We start with an 84-residue minibinder that lays two helices against its target, a lipoyl-binding domain from Bacillus subtilis. The domain belongs to the lipoamide acyltransferase component of the branched-chain alpha-keto acid dehydrogenase complex. Every structure and binding effect here is a computed prediction, with nothing measured at the bench.

Here is the target: IEQMTMPQLGESVTEGTISKWLVAPGDKVNKYDPIAEVMTDKVNAEVPSSFTGTITELVGEEGQTLQVGEMICKIE

And here is the starting design: PSLEEKKKELEEIIEDFIADAKAFVRYFKNAVKLSKEEGADEEEAEENFLQAYINLLAVGKLFIAIIEAEEEVEEAEEEEEENQ

Here is the predicted structure of the unmutated complex.
């Protein structure tokens, strides 16, 4: 089981707010597939998956603001 | 917002665009270098490719934001000229 974290969504961006999950536990994804929409103070961005696998858990909640590097979901 | 505030916003978006474009190039070059080295860490190369992709997505969004901000500045300049 691997952990995926909030990525650096822009060079001056330190945090992002999850506005919408694009996947659910049990979904299969490929690396680079969009898994969440995140709002930042610069632009709204889609977070690509860091792994190919099956989503096992969504850790961040919609509406939650997370710092770069914080865990947002788990994949196997 | 005033004309001067719109111009300042445009300048800030341009600076963000340039920063993300530079980051894209940096991560992409790092990823390519790592992918060509014998014995290089393939996971590190893939991490750099992913980060480059993220920066490229941001560049695309900022490009559109620049075009929209330029239009707003142009409209505000025309409005001020008409009011003289």
């Amino acid at each position: 089981i691997e952990q995926m974290t909030m990525p650096q969504l822009g060079e001056s961006v330190t945090e992002g707010t999850i506005s919408k999950w694009l996947v659910a536990p049990g979904d299969k994804v490929n690396k680079y597939d969009p898994i969440a929409e995140v709002m930042t103070d610069k632009v709204n961005a889609e977070v690509p998956s860091s792994f190919t696998g099956t989503i096992t858990e969504l850790v961040g909640e919609e509406g939650q603001t997370l710092q770069v590097g914080e865990m947002i979901c788990k994949i196997e | 917002p005033s004309l001067e505030e719109k111009k300042k916003e445009l300048e800030e978006i341009i600076e963000d665009f340039i920063a993300d474009a530079k980051a894209f190039v940096r991560y992409f070059k790092n990823a390519v270098k790592l992918s060509k080295e014998e014995g290089a860490d393939e996971e590190e190369a893939e991490e750099n490719f992913l980060q480059a992709y993220i920066n490229l997505l941001a560049v695309g969004k900022l490009f559109i934001a620049i075009i929209e901000a330029e239009e707003e500045v142009e409209e505000a300049e025309e409005e001020e000229e008409e009011n003289q």

The binder's first helix runs along a target loop. Its A19, A23 and R26 surround the target's E11, with R26 making a salt bridge, while its D20 rests on the target's G10 and hydrogen-bonds to the E11 backbone. Nearby, binder D16 pairs with target K42.

The second helix offers a greasier face. Its L50 and Y53 lie against the target's Y32 and P48, its I54 sits among target P7, L9 and P48, and its K61 and L62 cover target V43. Binder E46 adds a salt bridge to target K31. This is our first baseline, meaning the best design so far, on which each new design is built.

Let's begin with L50N, whose predicted hold on the target is looser than the baseline's. The leucine lies against the target's Y32, P48 and S50. Asparagine trades those contacts for a hydrogen bond to target K31, which probably cannot repay the lost nonpolar packing. We keep the leucine.

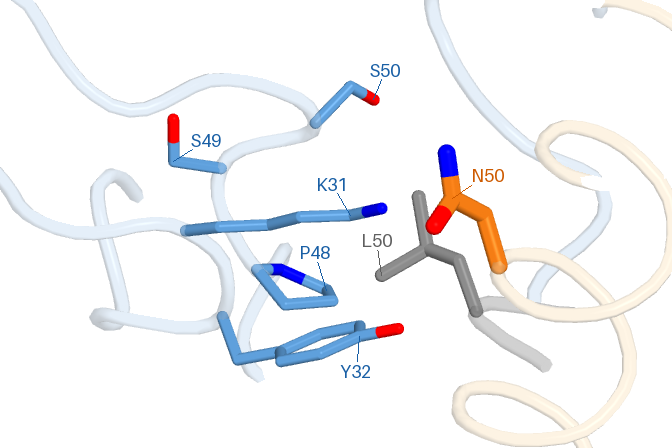
L50N, with the old side chain in gray, the new one in orange, and target K31, Y32, P48, S49 and S50 in blue. Dashes in these pictures mark polar contacts in a single prediction; the text counts only contacts that most of the models share.

E12S likely ties with the baseline on predicted binding. Neither glutamate nor serine makes a lasting contact with the target from this spot on the first helix, so there seems little to gain or lose. The baseline stays as it is.

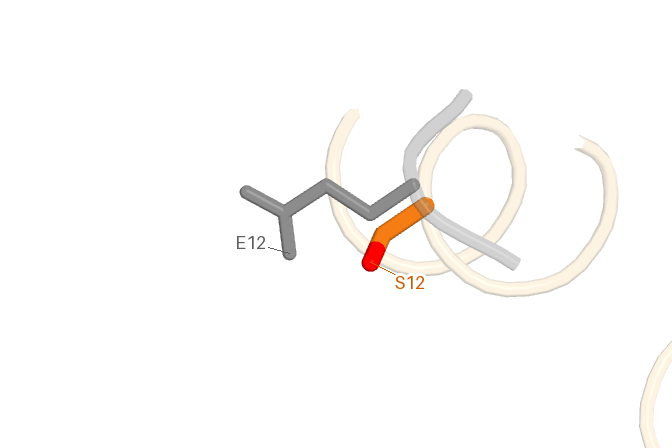
E12S on the binder, with no target residue near enough to draw.

With A23S/Y53N, predicted binding heads sharply downward. In the baseline, A23 touches the target's E11, and the Y53 ring lies against target Y32 and P48. The new design cannot be placed reliably on the target, so we have no new contacts to read. Losing the ring is a plausible cause, but we cannot separate it from the added serine. Neither is kept.

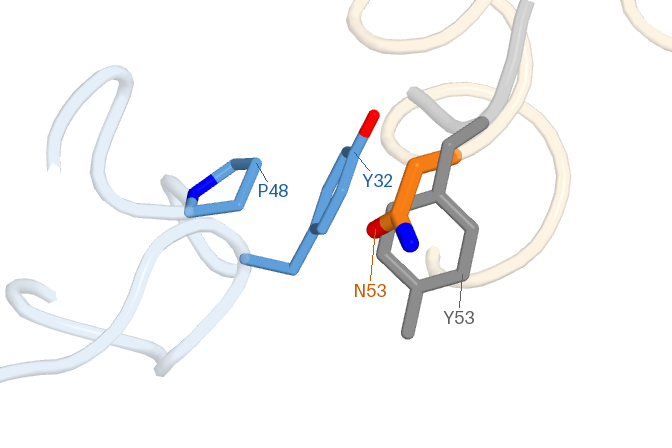
Y53N beside target Y32 and P48.

Q51Y appears to compromise binding in the model. The glutamine, on the second helix, hydrogen-bonds to the backbone of target Q8, whereas tyrosine leans on target P7 instead. A ring contact may be poor compensation for leaving that backbone without its partner, and Q51 stays.

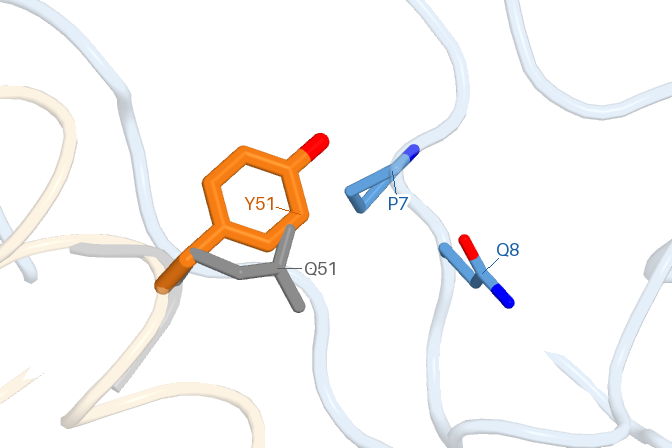
Q51Y beside target P7 and Q8.

A23I/L57F seems to hurt predicted binding badly. Beforehand, the small A23 sits against target E11, and L57 only grazes the target's E46. Afterward, no trustworthy bound arrangement emerges. Both substitutions add bulk, so crowding is possible, though this pair alone cannot tell us where. We set it aside.

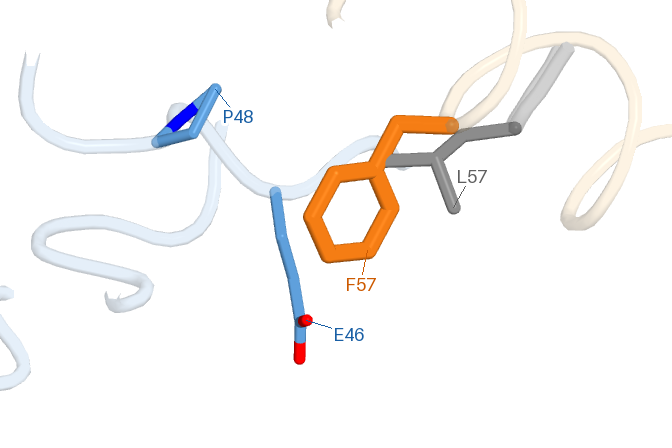
L57F, from the A23I/L57F design, with target E46 and P48.

Now take L57F alone, where the modelled hold is neither firmer nor looser than the baseline's. Where leucine brushed target E46, phenylalanine reaches target A45, and binder N55 picks up a hydrogen bond to target E11, without any net benefit. Since the ring is tolerated, suspicion for the previous loss falls on A23I, alone or in combination. Its branched side chain may not fit so close to the target loop. We stay with L57.

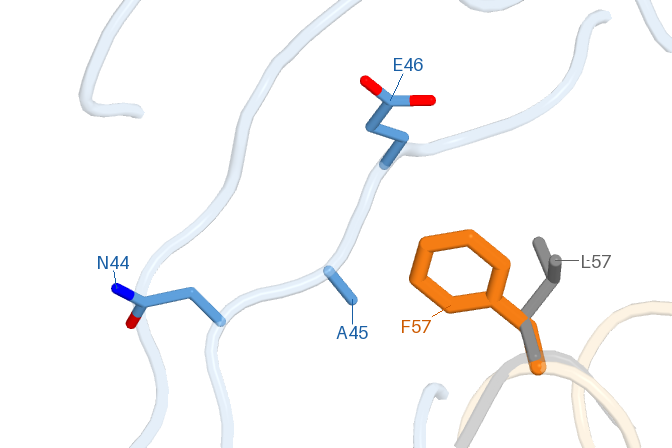
L57F alone, with target N44, A45 and E46.

D16Q/A19Y likely loses to the baseline, by a wide predicted margin. D16 lies along target K42 and forms a salt bridge with it, while A19 is tucked against target E11. Glutamine removes the charge, and tyrosine needs far more room than alanine. Either could matter, but the new complex is too uncertain to show which. Both are dropped.

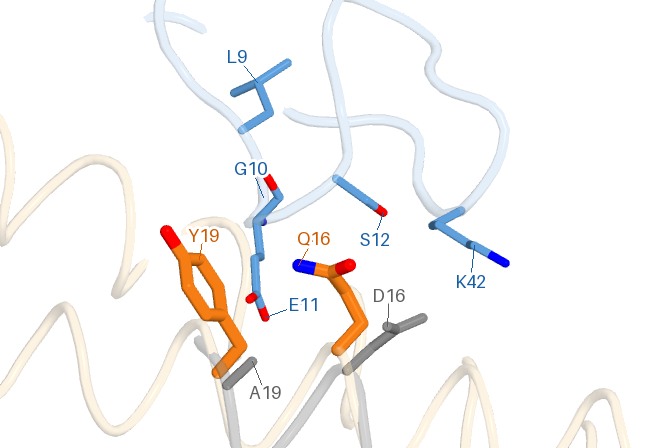
D16Q/A19Y with target L9, G10, E11, S12 and K42.

For Y53F/L62F, predicted binding moves in neither direction. F53 keeps the tyrosine's contacts with target Y32 and P48, which suggests that the ring matters more than its hydroxyl. F62 still touches target V43 and extends to K42. With no overall gain, the pair is not carried forward.

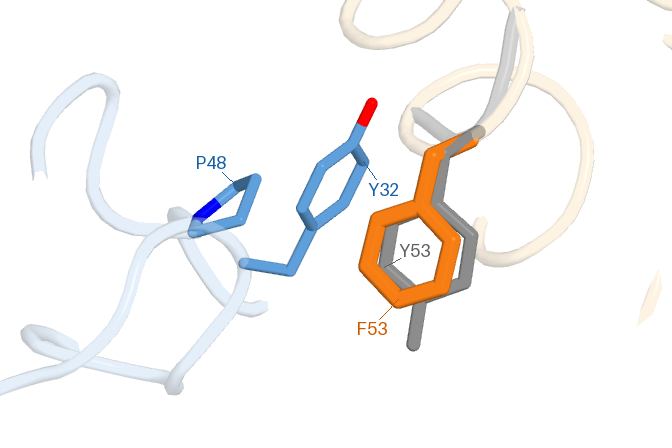
Y53F beside target Y32 and P48.

A40G/N55R appears to boost computed binding. Binder position 40 lies in a loop and has no stable target contact before or after. On the second helix, N55 merely brushes target E11, while arginine forms a salt bridge with it, lies along target Q8 and G10, and hydrogen-bonds to the Q8 backbone, which binder Q51 releases. A long, positive side chain suits an acidic loop with exposed backbone, so arginine is the tempting explanation, but the glycine may contribute too. Both substitutions enter the new baseline.

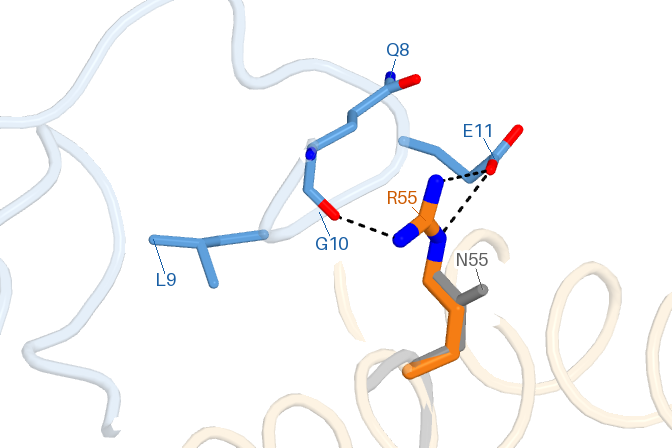
N55R with target Q8, L9, G10 and E11.

On that baseline, A58Y seems to help predicted binding a great deal. The alanine, also on the second helix, hardly reaches target L9. Tyrosine nestles among the target's L9, G10, V13, T40, V43 and A45, and hydrogen-bonds to T40. It apparently fills a mostly nonpolar hollow, with a polar partner available for its hydroxyl.

The surroundings adjust as well. Binder I13 now lies against target K42 in place of D16, which keeps its salt bridge, and binder K61 reaches target A45. Binder L50 and R55 ease away from target P48 and Q8, respectively, although the hydrogen bond to Q8 remains. Our baseline becomes A40G/N55R/A58Y.

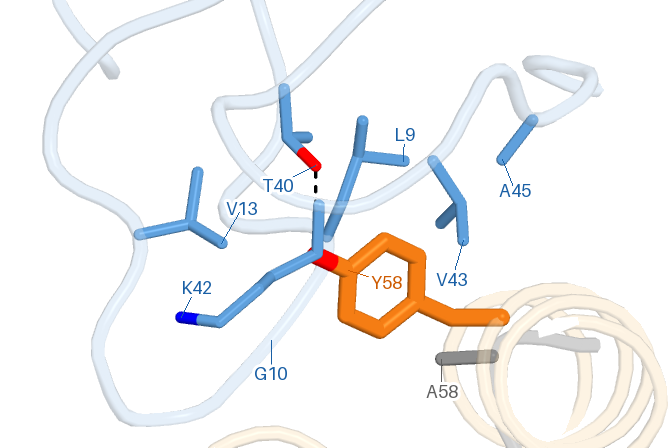
A58Y among target L9, G10, V13, T40, K42, V43 and A45.

With R55N/Y58P, the predicted hold is far looser than the baseline's. Asparagine only skims the target loop, giving up arginine's backbone hydrogen bonds and salt bridge. Of the tyrosine's partners, proline retains just target V43. Proline also lacks the backbone hydrogen that a helix uses for bonding, so it may disturb the helix while vacating the hollow. This design alone cannot divide the blame, and we discard it.

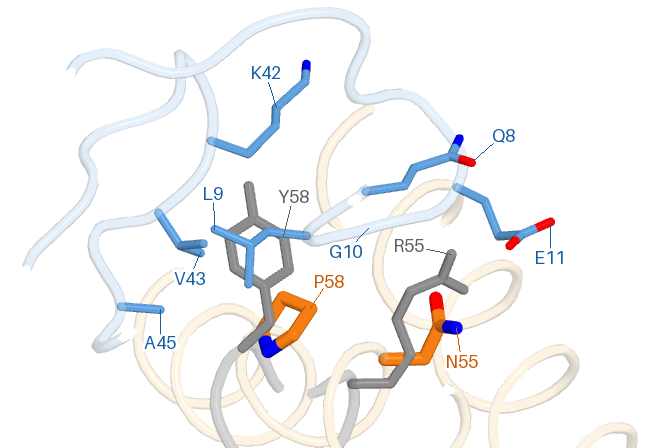
R55N/Y58P with target Q8, L9, G10, E11, K42, V43 and A45.

R55D likely ties with the baseline in the calculation. Notice that this reverses the charge. Arginine's salt bridge to target E11 and its bonds to the target's Q8 and L9 backbone disappear, and aspartate puts a negative charge near E11. Meanwhile, binder Q51 recovers its bond to Q8, and binder D20 no longer has its charge close to E11. Those shifts may compensate. With Y58 present, the arginine looks dispensable, though a tie leaves it in the baseline.

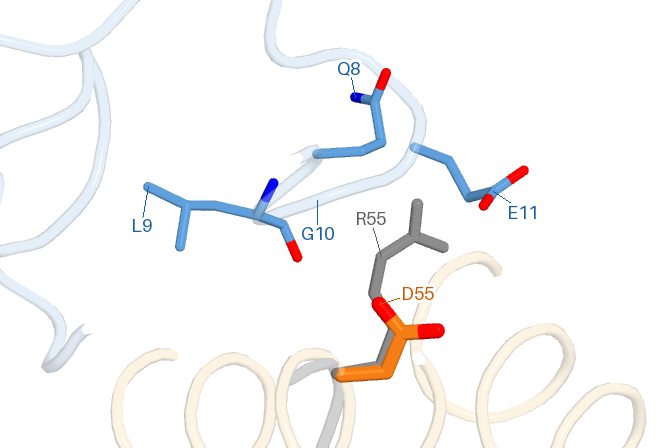
R55D with target Q8, L9, G10 and E11.

F49V sends predicted binding neither up nor down. The phenylalanine, on the second helix, makes only glancing contact with target Y32, while the smaller valine settles against it. That added contact brings no evident advantage, so F49 remains.

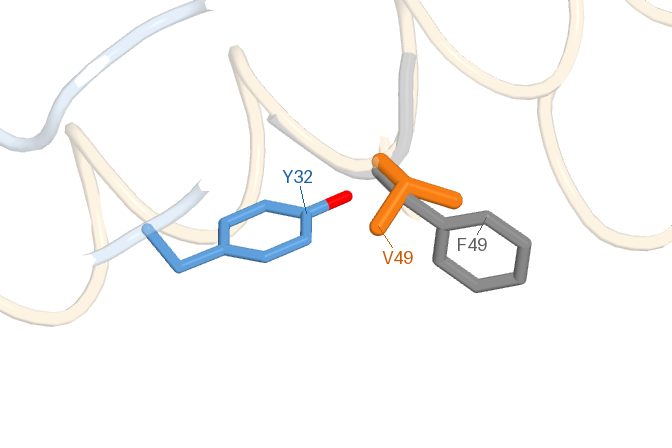
F49V beside target Y32.

R55N by itself appears neutral for modelled binding. Asparagine loses the salt bridge to target E11 but keeps a hydrogen bond to the backbone of target L9. Binder Q51 again takes over at target Q8, and binder L50 regains target P48. This points to Y58P as the likely source of the large loss with R55N/Y58P. The baseline is unchanged.

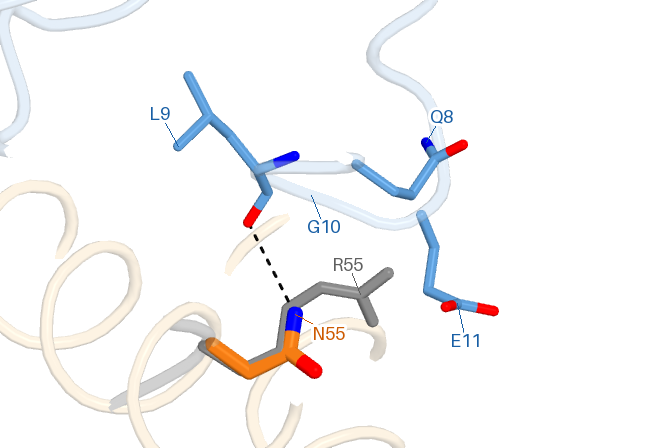
R55N with target Q8, L9, G10 and E11.

L57M/Y58I seems to hurt binding in the prediction. Where L57 rests on target P48, methionine moves to the target's A45 and E46. Isoleucine at 58 keeps target L9 and V43 but loses G10, V13, A45 and T40, hydrogen bond included, and binder I54 slips off target L9. A shorter nonpolar side chain probably fills the hollow less well, although the methionine may share responsibility. We keep neither.

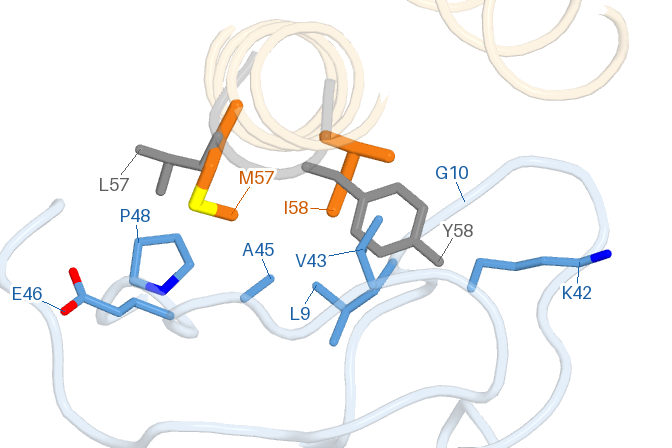
L57M/Y58I with target L9, G10, K42, V43, A45, E46 and P48.

With R55K, the expected hold is about as firm as the baseline's. Lysine reproduces arginine's salt bridge to target E11 and its hydrogen bonds to the target's Q8 and L9 backbone. One long, positive side chain apparently stands in for another, and R55 stays.

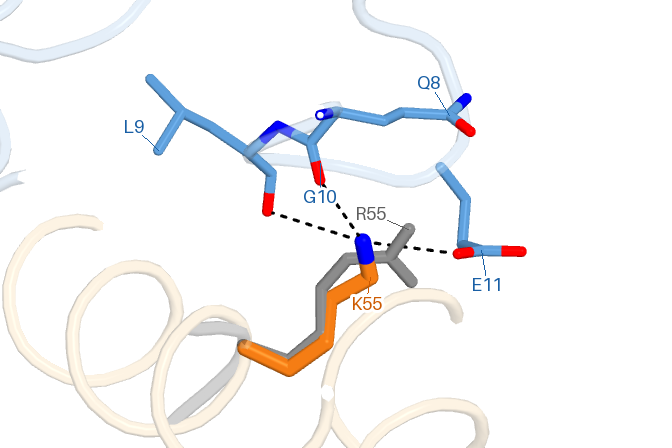
R55K with target Q8, L9, G10 and E11.

I54W likely loses heavily to the baseline on predicted binding. Isoleucine fits among the target's P7, L9 and P48. Tryptophan still touches the prolines but loses L9. That lost contact may not explain so large a drop, and a reasonable inference is that the broad ring is too big to let the helix seat properly. We retain I54.

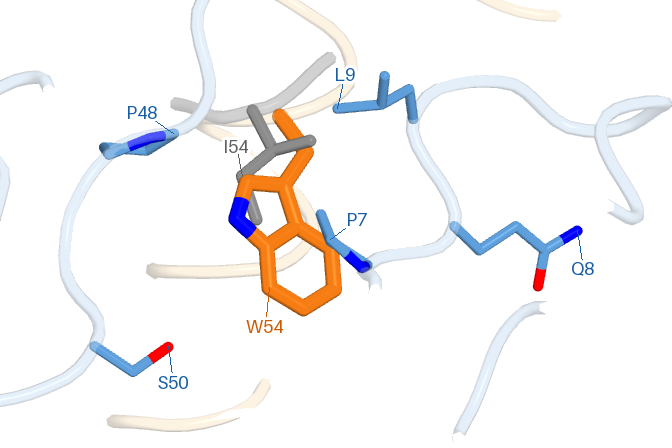
I54W with target P7, Q8, L9, P48 and S50.

The best design overall is therefore A40G/N55R/A58Y. It is predicted to bind far better than the starting design, and its interface is modelled with confidence.

Here is its sequence: PSLEEKKKELEEIIEDFIADAKAFVRYFKNAVKLSKEEGGDEEEAEENFLQAYIRLLYVGKLFIAIIEAEEEVEEAEEEEEENQ

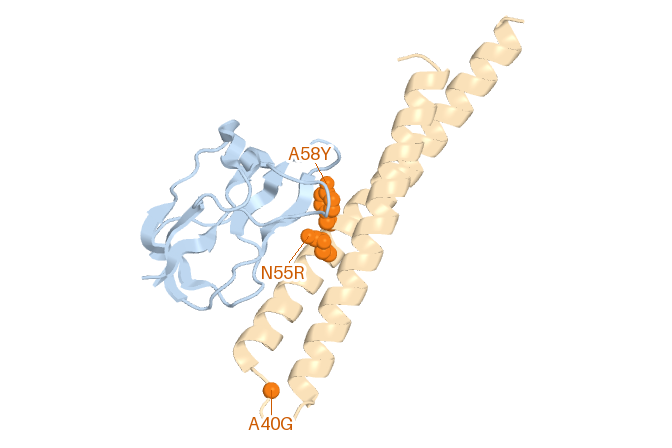
The whole final complex, with the target in pale blue, the binder in pale orange, and the A40G/N55R/A58Y substitutions as orange spheres.

So what does this target want from a binder? Most clearly, the predictions favor tyrosine at binder position 58, reaching among target L9, V13, V43 and A45 and hydrogen-bonding to T40. Along the same helix, they favor a well-fitted nonpolar face over the target's P7, L9, Y32 and P48, with leucine at 50, isoleucine at 54 and probably an aromatic ring at 53.

At the target loop, they favor a hydrogen bond to the Q8 backbone, supplied by binder Q51 or by arginine or lysine at 55. Once Y58 is present, position 55 accepts positive, neutral or negative polar side chains. On the first helix, the evidence comes from paired substitutions, but it supports keeping alanines at 19 and 23 beside target E11, and aspartate at 16 opposite target K42.

The predictions argue against tryptophan at binder position 54, tyrosine at 51 and asparagine at 50. Less directly, they also warn against a small polar residue at 53, extra bulk at 19 or 23, and proline or isoleucine in place of the tyrosine at 58.